# A minibinder against a SpoT/RelA (p)ppGpp synthetase

The target was (p)ppGpp synthetase I (SpoT/RelA) from the Microgenomates group, possibly a single domain of the protein. The starting design was a 93-residue minibinder that the modelling could not seat on the target with any confidence. Every structure and binding outcome described here was computed rather than measured.

Target sequence: MYAPALEFAKLAHHGQKRLSGEPFVNHPMAVAKTLQTWHLDETTVVAGLLHDTVEDGGATRQDLVKEFGEEVTQLVDGVTKITNIRL

Starting binder: QSFKEEVKEKLEVLENGLEKFKNTEEIFKKLEFKNFKGGKPFPPFSKDPSKDFRLFAIAYALYSDSDDPEEGAENLLALFKNRIEALKKVLAQ

Predicted starting complex, target first:
């Protein structure tokens, strides 16, 4: 599930850059590597890799459900809710 | 859904997350930020971790992108607390 998720993330973030000038996809890749180092399950690793693809990327929630299922998508939604609480 | 109802929902998510974060932070610190810096990978926490545990692992990993993962965890905790206090002020008006 990781390899298709990586390709999905690369497409969703295509052309996006961090402030340093490096590709934006390097950020979720680092998150996924950290989760792998902690021996989290593949669903969690994939959700970490995909966590910004809807909010900051070119993907829809429906794309995530279709490609990766509801469990991954609910984790991505949860991370977005934590990071986006506003007044 | 009204603006106040939306704020209450977000506050509930944050308060539940903070409580679960405090519980998992002790486990993460005990098990392995020290090993991450120079050592062995974590052993698996469980064969079938809960959705909430997975969520906080991802949030922790978001902040471990720094050179000091303990500082990252402190920044994440401060972020939760600050956002909770801001939402409580909105509801009090």
């Amino acid at each position: 599930m990781y390899a298709p998720a990586l390709e999905f993330a690369k497409l969703a973030h295509h052309g996006q850059k961090r402030l340093s000038g490096e590709p934006f996809v390097n950020h979720p890749m680092a998150v996924a590597k950290t989760l792998q180092t902690w021996h989290l399950d593949e669903t969690t690793v994939v959700a970490g890799l995909l966590h910004d693809t809807v909010e900051d990327g070119g993907a829809t929630r429906q794309d995530l459900v279709k490609e990766f299922g509801e469990e991954v998508t609910q984790l991505v939604d949860g991370v977005t809710k934590i990071t986006n609480i506003r007044l | 859904q009204s603006f106040k109802e939306e704020v209450k929902e977000k506050l509930e998510v944050l308060e539940n997350g903070l409580e679960k974060f405090k519980n998992t932070e002790e486990i993460f610190k005990k098990l392995e930020f020290k090993n991450f810096k120079g050592g062995k990978p974590f052993p698996p926490f469980s064969k079938d971790p809960s959705k909430d545990f997975r969520l906080f692992a991802i949030a922790y990993a978001l902040y471990s992108d720094s050179d000091d993962p303990e500082e990252g965890a402190e920044n994440l905790l401060a972020l939760f607390k600050n956002r909770i206090e801001a939402l409580k002020k909105v509801l009090a008006q």

Each mutant was built on the best design so far, called the reference, and compared with it. Mutations always refer to the binder.

## Helix 2 and the preceding loop

With F42V and A61P in place, predicted binding was weaker than for the reference, the starting design. Position 42 lay in a loop and position 61 in helix 2. Proline tends to break helices, but neither design had a reliable placement, so contacts could not explain the result. Both mutations were dropped.

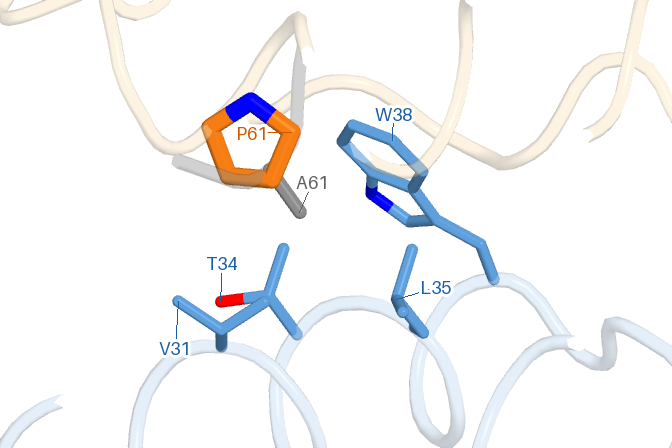
A61P near target Val31, Thr34, Leu35 and Trp38, with the old side chain in gray, the new one in orange and target residues in blue. Each close-up shows one of several predicted models, with close polar atoms joined by dashes; the text counts only contacts that most of the models share.

A quick pass on F56L with A61D suggested that the pair hurt predicted binding. Both were in helix 2, one shrinking an aromatic side chain and the other adding a charge. The binder's position remained uncertain, leaving no contacts to interpret, and the starting design stayed the reference.

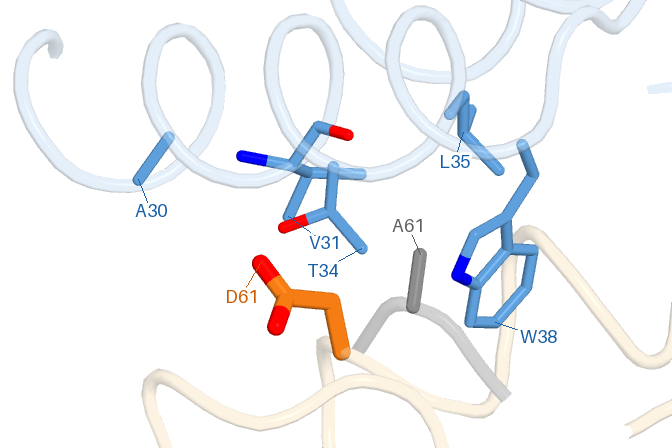
A61D near target Ala30, Val31, Thr34, Leu35 and Trp38.

## Helices 1 and 3 at the target's C-terminal stretch

The V13F variant was a stronger predicted binder than the reference. The complex now took on a defined arrangement, with Phe13 of helix 1 lying against target Lys81. Lysine has a long hydrocarbon stem, which the ring may have reached more readily than valine could. V13F was carried forward.

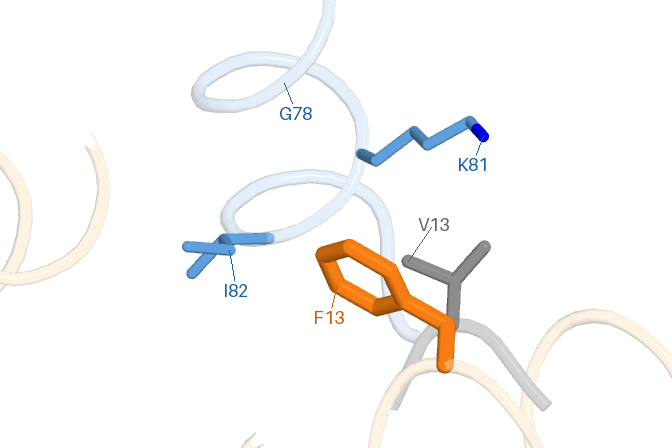
V13F beside target Gly78, Lys81 and Ile82.

In comparison to the reference, the binder carrying D65P and L87F showed a gain in predicted affinity. Loop position 65 had no lasting target contact in either form. In helix 3, binder Leu87 had touched only the target's own Leu87, whereas phenylalanine also covered target Ile85 and Arg86.

Elsewhere, binder Leu62 met target Val31 and binder Asp67 met target Thr34, while binder Phe28 left target Trp38 and binder Arg83 left target Ile85. The ring's wider coverage was a plausible cause, though proline may also have stiffened the loop. Both mutations were kept.

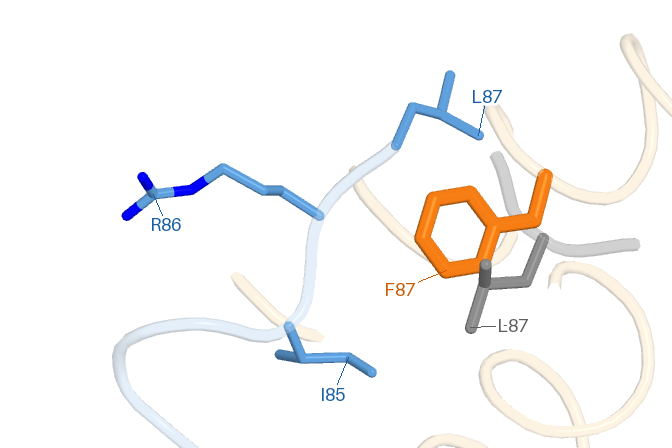
L87F beside target Ile85, Arg86 and Leu87.

## The face of helix 2 and the following loop

With F56Y in place, computed binding was about the same as for the reference. Both rings rested on target Ile82, and binder Phe53 picked up target Leu40. The added hydroxyl found no hydrogen-bond partner on the target and apparently offered little. Phe56 was retained.

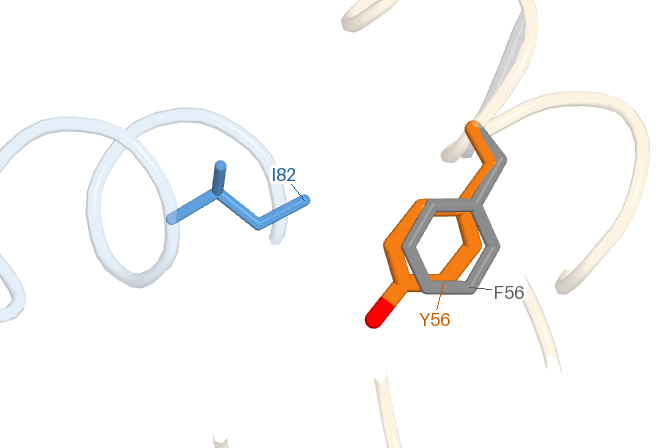
F56Y next to target Ile82.

A first look at A61W indicated a large loss of predicted binding. Binder Ala61 had nestled against target Thr34, Leu35 and Trp38, and with tryptophan there the binder could no longer be placed reliably. A site that suited a methyl group probably had no room for an indole. The mutation was discarded.

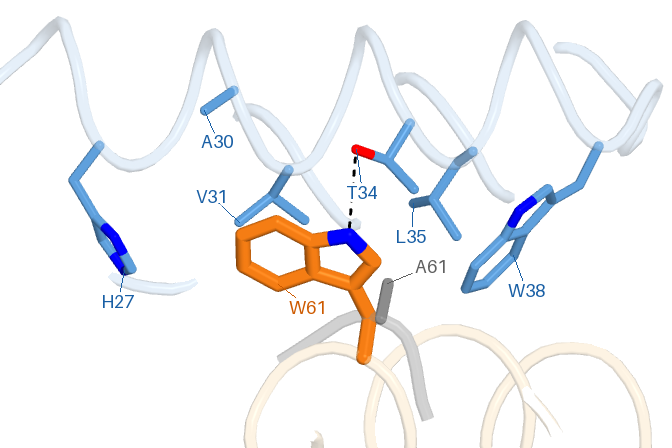
A61W among target His27, Ala30, Val31, Thr34, Leu35 and Trp38.

The variant with L55K and A61D was predicted to be a far weaker binder than the reference. Binder Leu55 had covered target Gly78, Val79 and Ile82, and Ala61 had occupied its site by target Trp38. The mutant had no dependable binding geometry. Burying a charge on either largely nonpolar patch would be costly, although the two effects could not be separated. Neither mutation was kept.

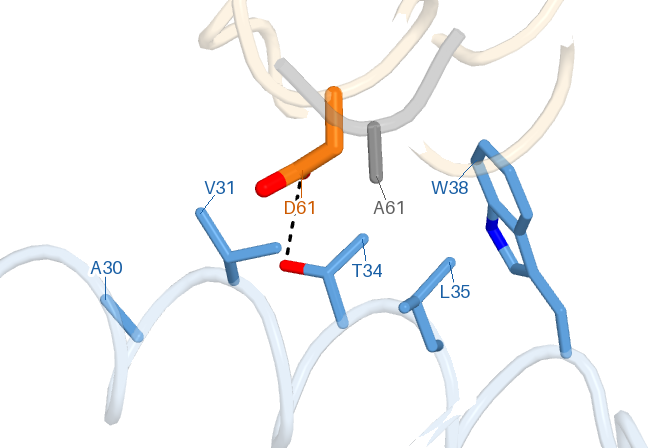
A61D facing target Ala30, Val31, Thr34, Leu35 and Trp38.

Relative to the reference, the binder carrying D67G and P69M gained computed affinity. Loop residue Asp67 had touched and hydrogen-bonded to target Thr34. Glycine gave that up but preserved the backbone hydrogen bond to target Trp38, and Met69 in helix 3 leaned on that tryptophan as proline had.

Binder Val7 gained target Leu87, while binder Phe56 lost target Ile82 and binder Leu62 lost target Val31. These contacts did not clearly explain the gain, though a more flexible loop may have settled better around Trp38. Both mutations entered the reference.

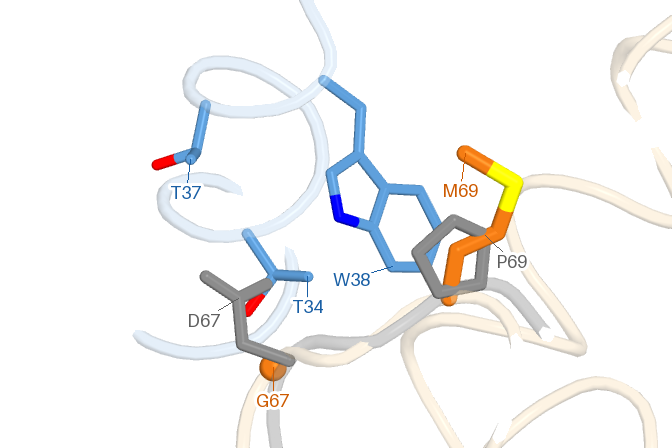
D67G and P69M near target Thr34, Thr37 and Trp38.

## Helix 2 against the target's helices

With L55I in place, binding was predicted to be stronger than for the reference. The side chain stayed on target Gly78 and Val79 but traded Ile82 for Leu75. Binder Phe56 regained target Ile82, binder Ile58 reached target Leu35, and binder Phe33 met target Trp38. Reshaping the side chain without changing its size or nonpolar character seemed to seat the helix better. L55I was adopted.

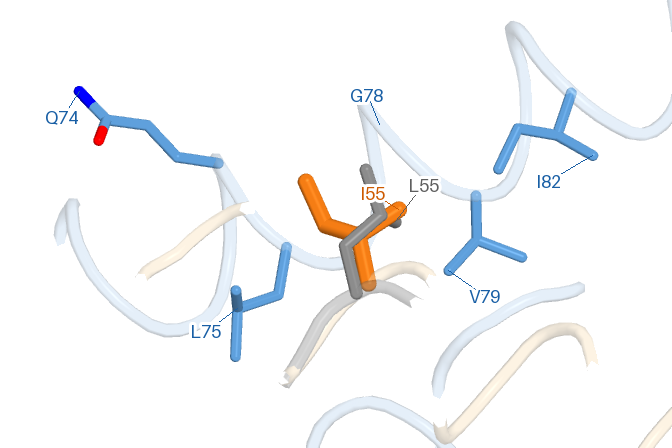
L55I against target Gln74, Leu75, Gly78, Val79 and Ile82.

On a quick pass, R54Q seemed neutral for predicted binding. Binder Arg54 had formed salt bridges with target Asp41 and Glu71 and lain against Thr44 and Leu75. Glutamine instead hydrogen-bonded to Asp41 and Thr44 while staying on Leu75. Those neutral bonds apparently compensated for the lost charge pairing. The reference kept Arg54.

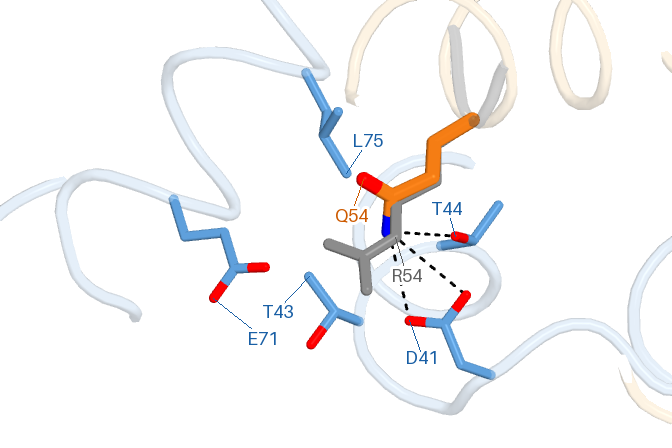
R54Q near target Asp41, Thr43, Thr44, Glu71 and Leu75.

The I58F variant was a much weaker binder than the reference in the prediction. Binder Ile58 had fitted among target Leu35, Thr44, Ala47, Gly48 and Val79. Phenylalanine lost Leu35 and Thr44 and reached His51, while binder Phe45 came off target Leu40. The rigid ring was probably the wrong size and shape for this pocket, and Ile58 stayed.

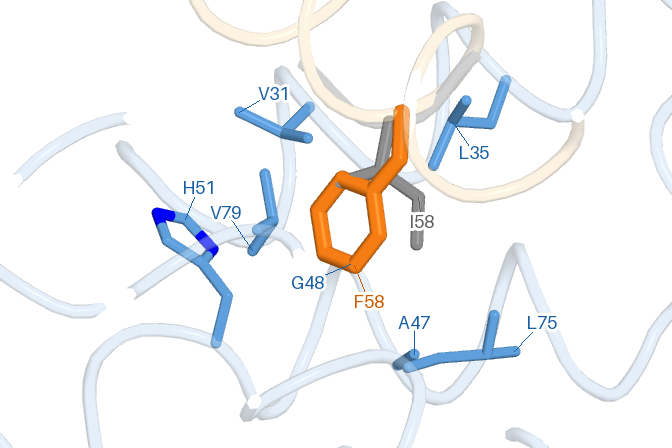
I58F among target Val31, Leu35, Ala47, Gly48, His51, Leu75 and Val79.

## Around the rim of the interface

Compared with the reference, the binder carrying L76F showed essentially no change in predicted affinity. Leu76 in helix 3 had only grazed target Ile82, whereas the ring lay against Ile82 and Thr83. Binder Ile55 also gained Ile82, and binder Arg83 hydrogen-bonded to the backbone of target Thr83. However, binder Ala59 and Phe80 lost Ile82, and Arg83 left target Arg86. Contacts seemed merely redistributed, and the mutation was not kept.

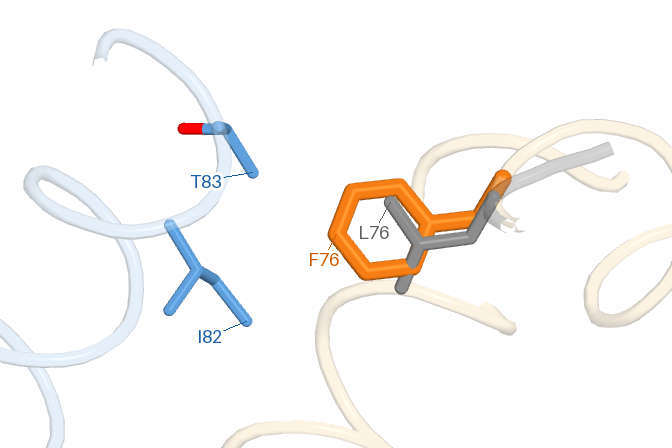
L76F beside target Ile82 and Thr83.

With F36L in place, modelled binding roughly matched the reference. Phe36 in helix 1 had just brushed target His39, and leucine made no persistent contact. Binder Phe28 gained target Trp38 and Leu40 as binder Phe33 lost Trp38. Position 36 appeared too peripheral to matter much, and the reference was unchanged.

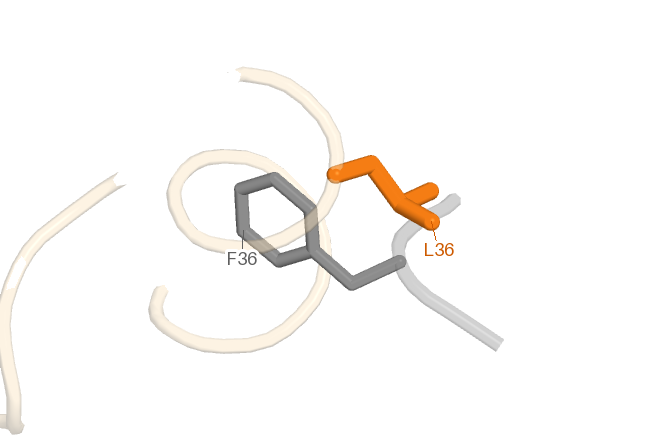
F36L, with no target residue close enough to be drawn.

A first look at P41I with F87R suggested harm to predicted binding. In the loop, Ile41 made fuller contact with target His39 than proline had. Binder Phe87 had covered target Arg86 and Leu87, but arginine only skimmed target Ile85 and Leu87.

Binder Arg83 gained target Ile85, while binder Lys10 lost both Ile85 and its hydrogen bond to the Arg86 backbone, and binder Phe33 left target Trp38. Exchanging a ring for a positive charge near target Arg86 was a likely cause, though it was not tested alone. Both mutations were dropped.

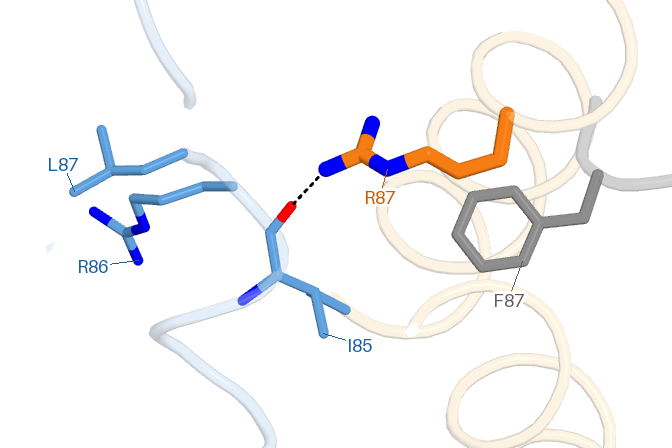
F87R near target Ile85, Arg86 and Leu87.

The variant with F13W, F33V and L62I was a stronger predicted binder than the reference. Binder Trp13 covered target Lys81, Ile82 and Ile85, as phenylalanine had by this stage. Val33 gave up target Trp38, while binder Phe28 gained Trp38 and Leu40. Ile62 in helix 2 kept leucine's partners, target Val31 and His51, and binder Phe80 lost target Ile82.

The larger indole or the shift of Phe28 may have improved the fit, but no single mutation could be credited. All three were carried forward.

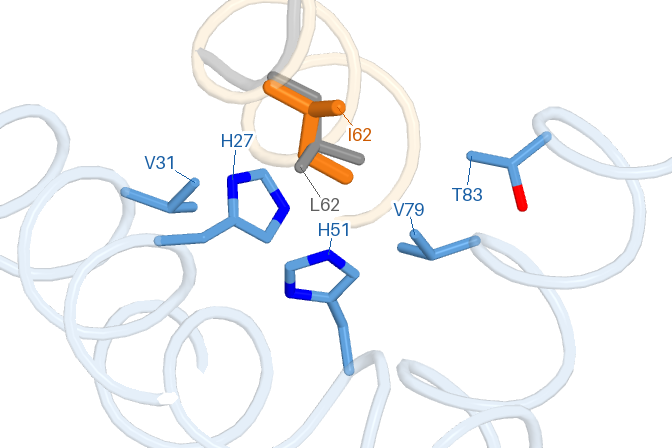
L62I near target His27, Val31, His51, Val79 and Thr83.

## Helix 2 at target Gly78 and Ile82

In comparison to the reference, the binder carrying I55V and A59R showed a large loss of predicted affinity. Binder Ile55, which by now reached target Ile82 as well as Leu75, Gly78 and Val79, lost Ile82 on shortening to valine. Binder Ala59 had also touched Ile82, whereas arginine hydrogen-bonded to the backbone of target Gly78.

Binder Phe56 lost Ile82 too, and binder Val7 and Phe53 left target Leu87 and Leu40, respectively. New contacts from binder Phe42 and Ala57 to Leu40, and from binder Phe80 to Ile82, evidently did not compensate. Loosening helix 2 from Ile82 was a plausible cause, and neither mutation was kept.

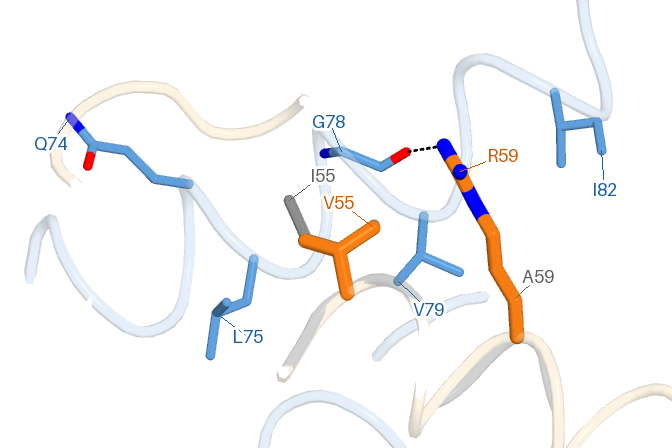
I55V and A59R facing target Gln74, Leu75, Gly78, Val79 and Ile82.

## The resulting design

The best design carried V13W, F33V, L55I, L62I, D65P, D67G, P69M and L87F. Its predicted binding was far better than that of the start, and its interface was modelled with confidence.

Final binder: QSFKEEVKEKLEWLENGLEKFKNTEEIFKKLEVKNFKGGKPFPPFSKDPSKDFRIFAIAYAIYSPSGDMEEGAENLLALFKNRIEAFKKVLAQ

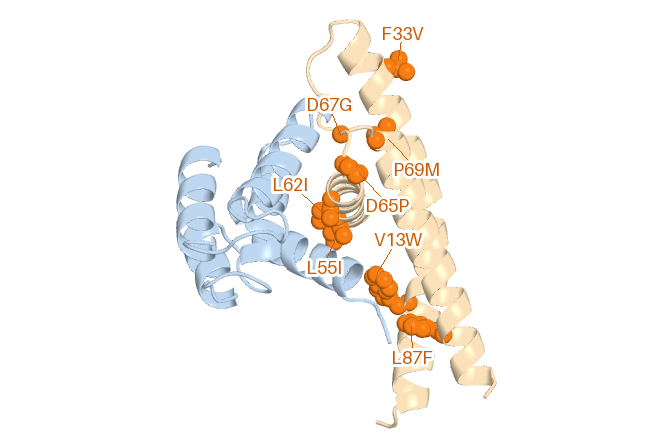
The whole final complex, with the target in pale blue, the binder in pale orange and side chains that differ from the start as orange spheres.

## What this target wants from a binder

The predictions favored a closely fitted, nonpolar face on helix 2. That meant isoleucine at binder position 55 over target Leu75, Gly78, Val79 and Ile82, isoleucine at 58 in the pocket by target Leu35 and Ala47, and a small alanine at 61 beside target Trp38. Binder Phe56, Ala59 and Ile62 completed the face.

On one flank, the favored designs had aromatic residues at binder positions 13 and 87, covering the target's stretch from Lys81 to Leu87. On the other, binder Phe28, Tyr60, Met69 and the Gly67 backbone surrounded target Trp38. Binder position 54 accepted arginine or glutamine as a polar partner for target Asp41.

The predictions argued most clearly against bulky rings at binder positions 58 and 61. Charged residues at 55, 59, 61 and 87 also appeared only in disfavored mutants, though always alongside another mutation.